Mutational analysis of a nanobody designed against bacterial holo-[acyl-carrier-protein] synthase

The target was bacterial holo-[acyl-carrier-protein] synthase, with the sequence: MSTHKIKKPGIMVAGIGVDIVSVQRIRKLSEKWPLHFGNKIFTDAEIEYCTSKTGSAVFQSFAVRFAAKEAFKKALTAAGKNLFLNWKDVWVAHSKDDVPVLQFSNRLKNETAHWRFHVSLSHESTVAVAVVLIETKD

The starting nanobody, numbered sequentially rather than by an antibody scheme, was: QVQLVESGGGLVRPGGSLRLSCAASGSISDFLVVGWYRQAPGKQRELVARILHTGYTYYADSVKGRFTISRDNAKNAVYLQMNSLKPEDTAVYYCNARRLGLLLLEYWGQGTQVTVSS

Computed backbone of the complex, before any changes:
Amino acid sequence: MSTHKIKKPGIMVAGIGVDIVSVQRIRKLSEKWPLHFGNKIFTDAEIEYCTSKTGSAVFQSFAVRFAAKEAFKKALTAAGKNLFLNWKDVWVAHSKDDVPVLQFSNRLKNETAHWRFHVSLSHESTVAVAVVLIETKD
Amino acid sequence: QVQLVESGGGLVRPGGSLRLSCAASGSISDFLVVGWYRQAPGKQRELVARILHTGYTYYADSVKGRFTISRDNAKNAVYLQMNSLKPEDTAVYYCNARRLGLLLLEYWGQGTQVTVSS
Repeated sequence: MSTHKIKKPGIMVAGIGVDIVSVQRIRKLSEKWPLHFGNKIFTDAEIEYCTSKTGSAVFQSFAVRFAAKEAFKKALTAAGKNLFLNWKDVWVAHSKDDVPVLQFSNRLKNETAHWRFHVSLSHESTVAVAVVLIETKD
Repeated sequence: QVQLVESGGGLVRPGGSLRLSCAASGSISDFLVVGWYRQAPGKQRELVARILHTGYTYYADSVKGRFTISRDNAKNAVYLQMNSLKPEDTAVYYCNARRLGLLLLEYWGQGTQVTVSS
């Protein structure tokens, strides 16, 4: 019988997702639905945060959070999970020093507890991008 | 053009209470968020509290538990109840309202003085 040592797998990428959102698309939605476009997609905390900004940063902050929710769904699909997701089941929150992190509804916490999630956000005047990476826990 | 008018400021002793009102010439319910800011002499204007059209509220840490923001659509007004006032609360208090569209639309009142002193 072979005595080959079985190597324990390390931390592995389970999935990655990226999404790009036009800032102008968000502006048009907010013009059409000035009170309600956000209520379907964003948590009240996200709306409060985005509307604390000034000028175009308001719309960029909404756009990149929209991209983050889409990137999360894509990352889950890449990781082999086909979950029914409501828009508000995942949102961008902030840790210390205004660093973006993902938070989840109670409905998703058990489904996501065995993974570690990373999010990176970037935006300019016209586009926003989000990347979500899923790691296995040790 | 929407105009915001604050009222309710004044002089009060430490530990006292005041209620600020922000009245709008248009409909306050048309704004996504309405809030209160304050500016003390020599300091930058700072957020005090905000209320979304959904009723969600946000407070600065320095006022949590002492101040309450509320809205009354029938009276077309937003209120700031300030309890347990401290000398550090002395400032000009401004009402702010924001509506989204293709641009951020933002309106400020002229301010009302609050002075907390012995």

All structures and binding outcomes described here were computational predictions, not measurements.

The first variant introduced L52I, R98H and L100V into the starting design, and was predicted to impair binding severely. In CDR2, I52 kept the leucine's contacts with target D44, I47 and E48. In CDR3, however, the shorter H98 lost the arginine's hydrogen bonds to the backbone of target T51 and K53, and V100 met target P34 instead of S30, F59 and F62 as the binder shifted. These CDR3 losses offered the likeliest explanation.

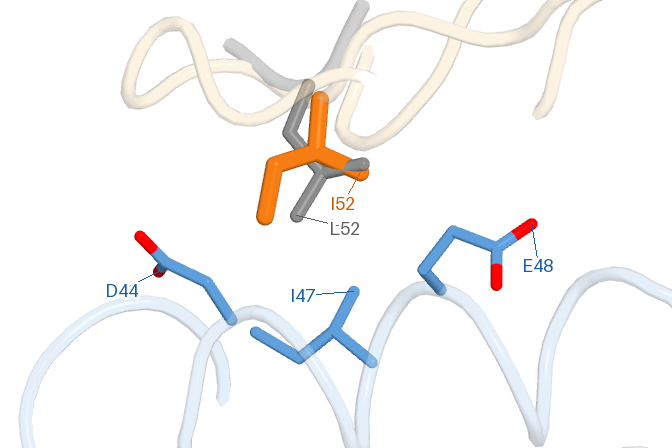
L52I beside target D44, I47 and E48, with the old side chain in gray, the new one in orange and target residues in blue. Each close-up shows one of several predicted models, with close polar atoms joined by dashes; only those that persist from model to model count as bonds in the text.

The combination of V33H, Y56S and L104I was computed to be strongly unfavorable. H33 in CDR1 gained a hydrogen bond to target T51, and I104 in CDR3 extended its contacts from target V58 to G55 and F59. In CDR2, S56 hydrogen-bonded to target D44 but gave up the tyrosine's coverage of A45 and E48, while binder L32 left target L35. The lost surface may have outweighed the new bonds.

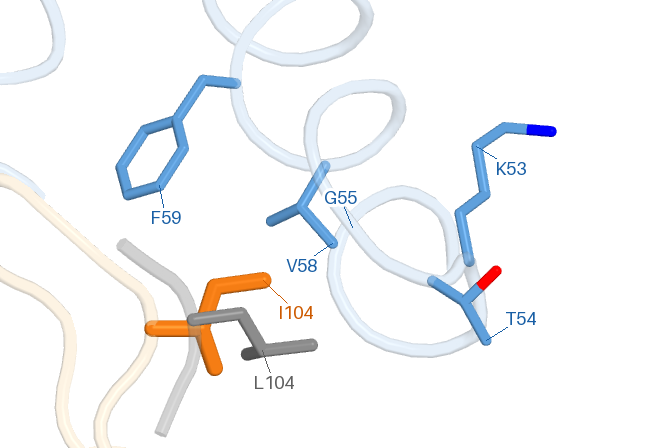
L104I with target K53, T54, G55, V58 and F59.

Pairing L32W with V33S in CDR1 was predicted to impair binding greatly. The tryptophan retained target L35 and I47 and added G38 and T51, while the serine lost the valine's marginal contact with T51. These contacts did not explain so large a decline.

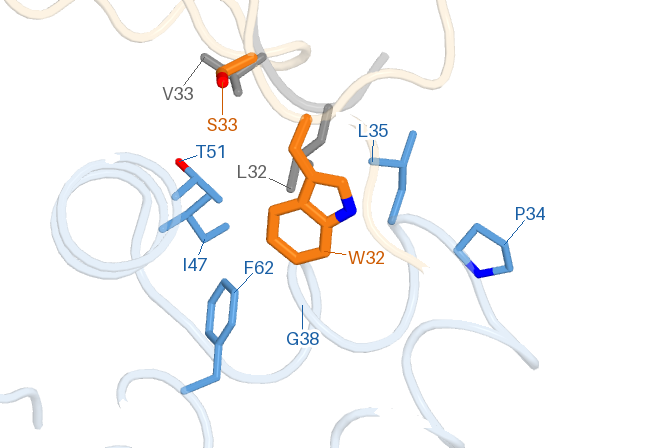
L32W and V33S near target P34, L35, G38, I47, T51 and F62.

V33L with H53I was computed to be highly unfavorable. L33 sat more firmly against target T51. In CDR2, H53 had rested on target L35 and hydrogen-bonded to its backbone and to N39, whereas I53, which has no polar side-chain atoms, only grazed L35. Binder L32 and Y56 also lost target L35 and A45, respectively, suggesting a wider loosening of the interface.

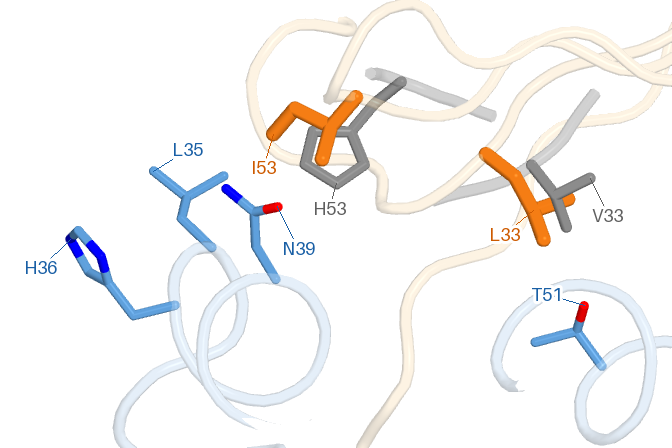
H53I and V33L with target L35, H36, N39 and T51.

The next variant carried L32Y and L52W, which were predicted to impair binding profoundly. The binder could no longer be placed reliably on the target. Both leucines had touched target I47, so two large rings may have crowded the same stretch of helix.

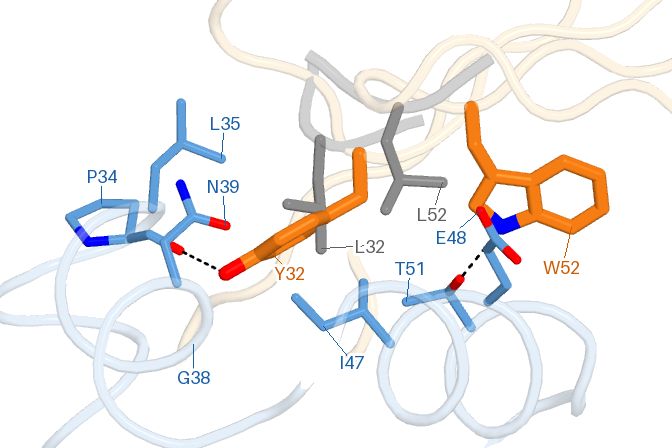
L32Y and L52W with target P34, L35, G38, N39, I47, E48 and T51.

L52N together with H53G was computed to be very unfavorable, and again yielded no dependable binding orientation. Asparagine put a polar amide where leucine had met target I47, and glycine removed the side chain that engaged target L35 and N39. CDR2 may thus have lost much of its grip. The starting design remained the current lead.

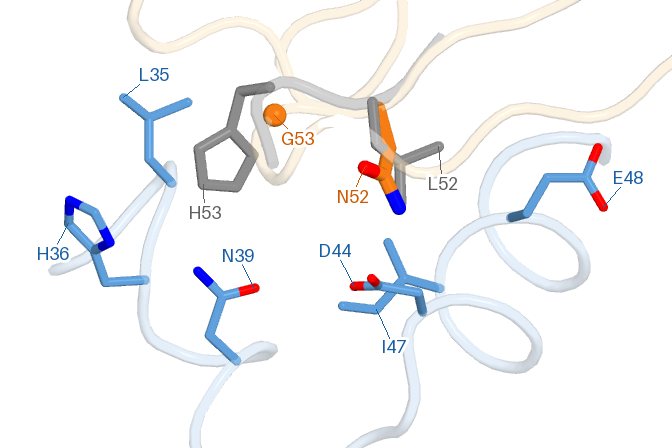
L52N and H53G, laid onto the earlier design's pose, with target L35, H36, N39, D44, I47 and E48.

Combining Y58K in CDR2 with L102F in CDR3 was predicted to improve binding. Like the tyrosine, K58 lay against target E48, but its positive charge added a salt bridge. F102 made no persistent contact, although the leucine had touched target R27, K28 and E31. The binder shifted, with H53 moving from target L35 to G38 and L100 leaving target F59 while gaining P34. The salt bridge was a plausible source of the gain, though neither mutation was tested alone. Both were carried forward in what became the current lead.

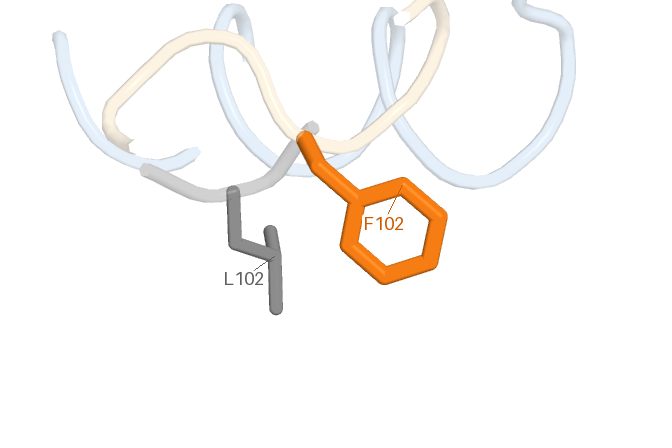
L102F, with the old binder laid onto the new pose and no target residue close enough to be drawn.

On this background, L52F and H53F were computed to be strongly unfavorable, leaving the binder's position uncertain. L52 had contacted target D44 and I47, and H53 had hydrogen-bonded to target N39 and the G38 backbone. Adjacent phenyl rings may have been difficult to accommodate, and neither could supply those bonds.

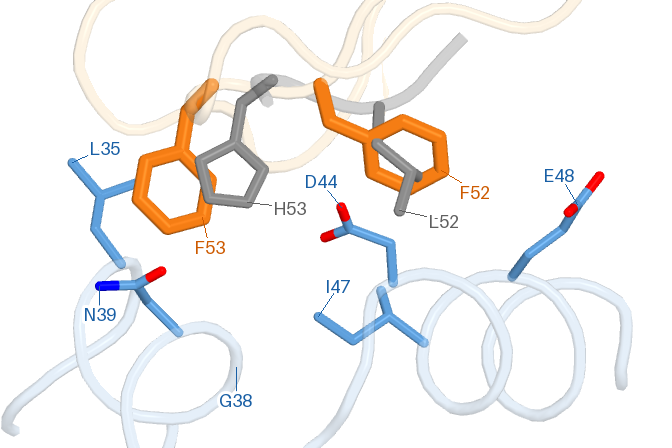
L52F and H53F with target L35, G38, N39, D44, I47 and E48.

G101L and L103S, both in CDR3, were predicted to impair binding substantially. The binder shifted, and L101, like the glycine, made only glancing contacts. L103 had lain against target F37, F59 and F62, but serine made no lasting contact. Withdrawing a hydrophobic side chain from this aromatic patch probably contributed, as may the loss of glycine's flexibility.

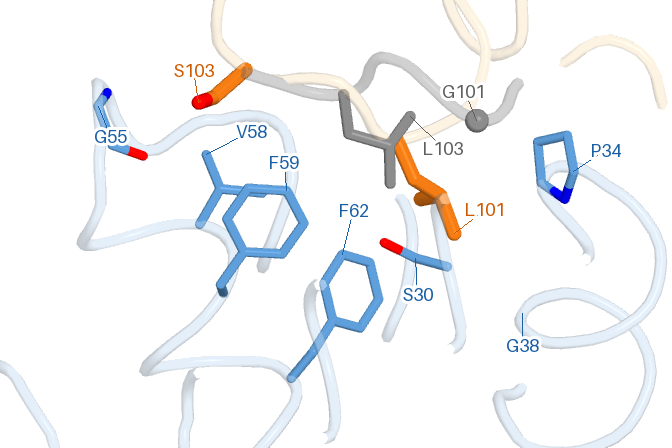
L103S and G101L with target S30, P34, G38, G55, V58, F59 and F62.

A variant bearing H53F, Y56W and R99Y was computed to be unfavorable. F53 stayed against target G38 and N39 without the histidine's hydrogen bonds, and W56 covered the same target residues as the tyrosine. Binder position 99 in CDR3 had no stable contact before or after, and binder R50 lost target S52. Hydrogen bonds thus appeared to have been surrendered without compensation.

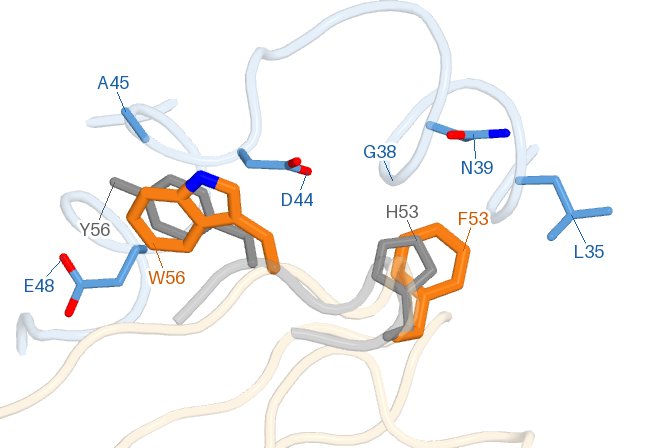
Y56W and H53F with target L35, G38, N39, D44, A45 and E48.

When H53F was instead joined by R98K and L104W, the variant was predicted to impair binding. In a shifted pose, F53 met target L35 and N39, and W104 spread from target F59 onto T51, T54 and V58. K98 kept the positive charge but lost the backbone hydrogen bonds to target T51 and K53, suggesting that arginine's reach and guanidinium group mattered beyond charge alone.

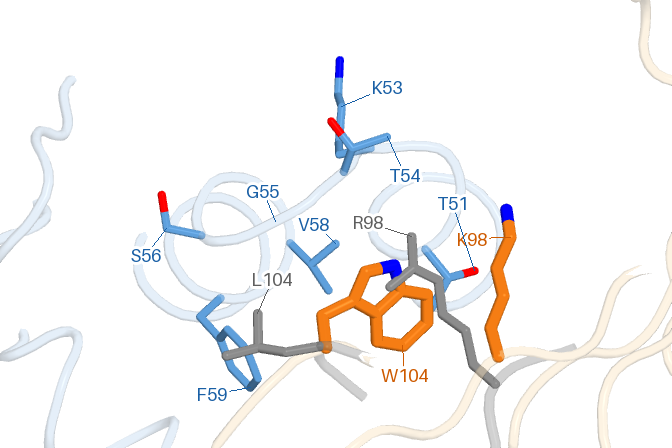
L104W and R98K with target T51, K53, T54, G55, S56, V58 and F59.

L32F, Y56R and R98G together were computed to be severely unfavorable, and no trustworthy complex emerged. The mutations put a ring beside target I47, removed the aromatic cover from target D44, A45 and E48, and deleted the side chain bonded to target T51 and K53. Their separate effects could not be resolved.

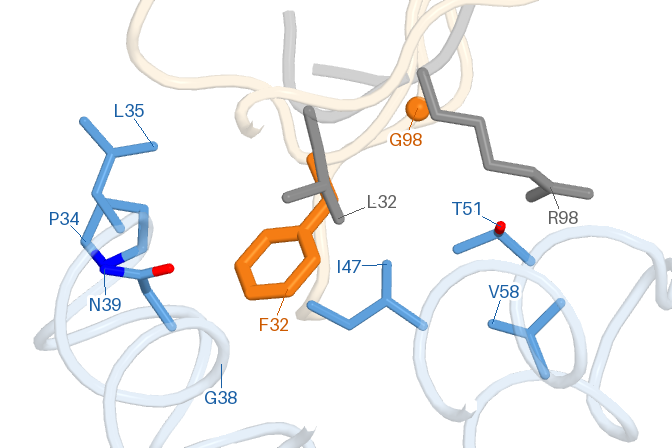
L32F and R98G with target P34, L35, G38, N39, I47, T51 and V58.

The set L32I, H53F and F102Y was predicted to improve binding. I32 contacted target L35 and T51 as well as I47, and F53 exchanged the histidine's hydrogen bonds for contact with target L35 and N39. Where F102 had been disengaged, Y102 lay along target Q24, R27, K28 and E31, hydrogen-bonding to Q24 and, through its backbone, to R27. The binder shifted, and L100 settled on target F59 and F62. Since H53F had also appeared in unfavorable variants, the gain probably depended on its partners, perhaps on the tyrosine's added hydroxyl. All three mutations joined K58 in the current lead.

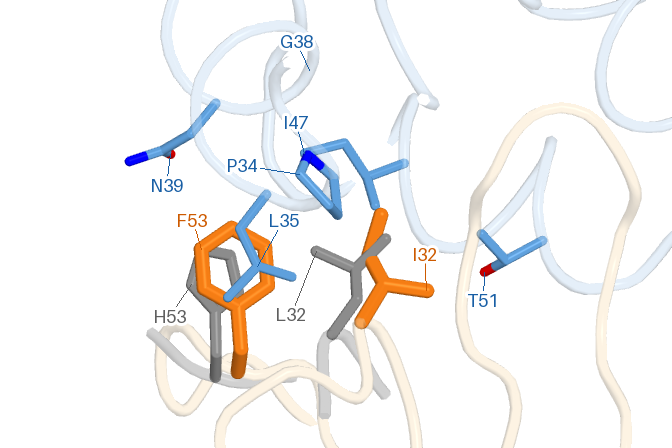
L32I and H53F with target P34, L35, G38, N39, I47 and T51.

Adding V33T, L100W and G101K was computed to be unfavorable. T33 contacted target T51, and K101 met target E31. W100 left target F59, kept F62, spread over L29, S30, L35 and G38, and hydrogen-bonded to the backbone of target S30 and W33. Meanwhile, binder I32 lost contact with target T51 and binder R50 lost its hydrogen bonds to it. The enlarged CDR3 footprint may therefore have come at the expense of the other loops.

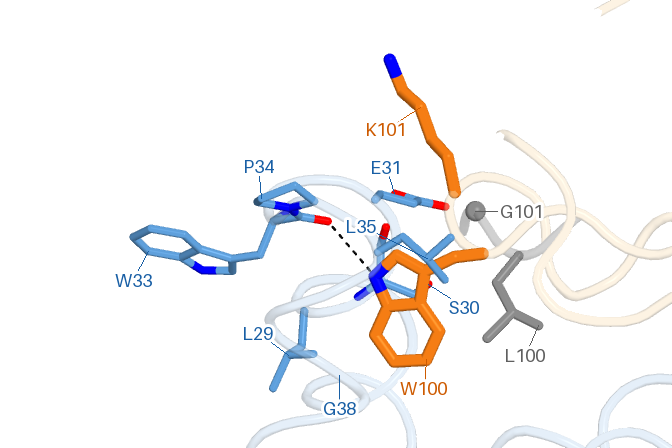
L100W and G101K with target L29, S30, E31, W33, P34, L35 and G38.

D30V, L52F and G101L were together predicted to impair binding sharply. Binder position 30 in CDR1 only brushed target L35 in either form, and L101 gained contact with target P34 and a backbone hydrogen bond to target S30. F52, however, lost target D44, and binder R50 lost both its salt bridge with target E48 and its hydrogen bonds to target T51. The larger ring may have displaced this nearby polar network.

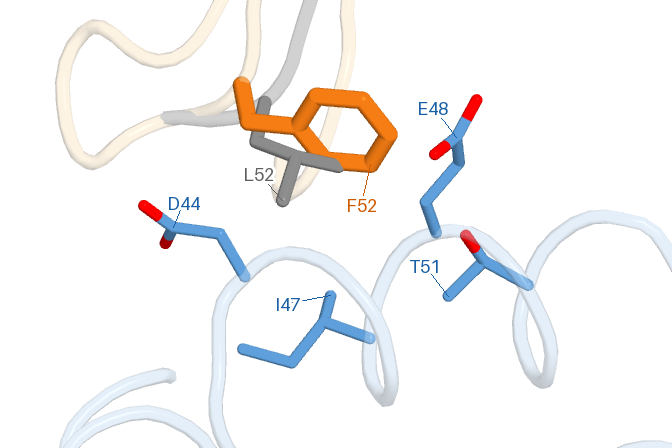
L52F with target D44, I47, E48 and T51.

The best design overall therefore carried L32I, H53F, Y58K and F102Y (L102Y relative to the start). It had a confidently modelled interface and was predicted to bind far better than the starting nanobody. Its sequence was: QVQLVESGGGLVRPGGSLRLSCAASGSISDFIVVGWYRQAPGKQRELVARILFTGYTKYADSVKGRFTISRDNAKNAVYLQMNSLKPEDTAVYYCNARRLGYLLLEYWGQGTQVTVSS

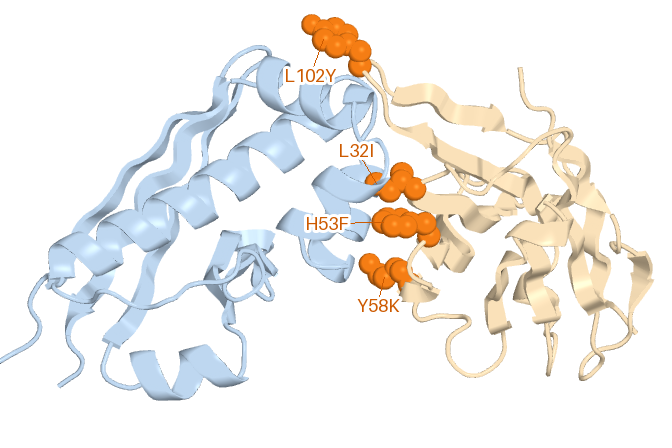
The final complex, with the target in pale blue, the binder in pale orange and side chains that differ from the start as orange spheres.

Because mutations were always combined, preferences at single positions remained inferences. The predictions favored a binder that met the target helix bearing D44 and E48 with positively charged R50 and K58, a hydrogen-bonding T54, an aromatic Y56 and an aliphatic L52. They favored isoleucine at binder position 32 against target L35, I47 and T51, and accepted phenylalanine at 53 alongside I32 and Y102. In CDR3, they favored arginine at 98 for the backbone of target T51 and K53, leucines at 100, 103 and 104 near the hydrophobic target residues V58, F59 and F62, and tyrosine at 102 to reach target Q24. They argued against aromatic residues at binder position 32, against trimming the CDR3 leucines to valine or serine, and against replacing binder V33, L52, Y56, R98 or G101, since every variant that did so was computed to be unfavorable, even when it added contacts.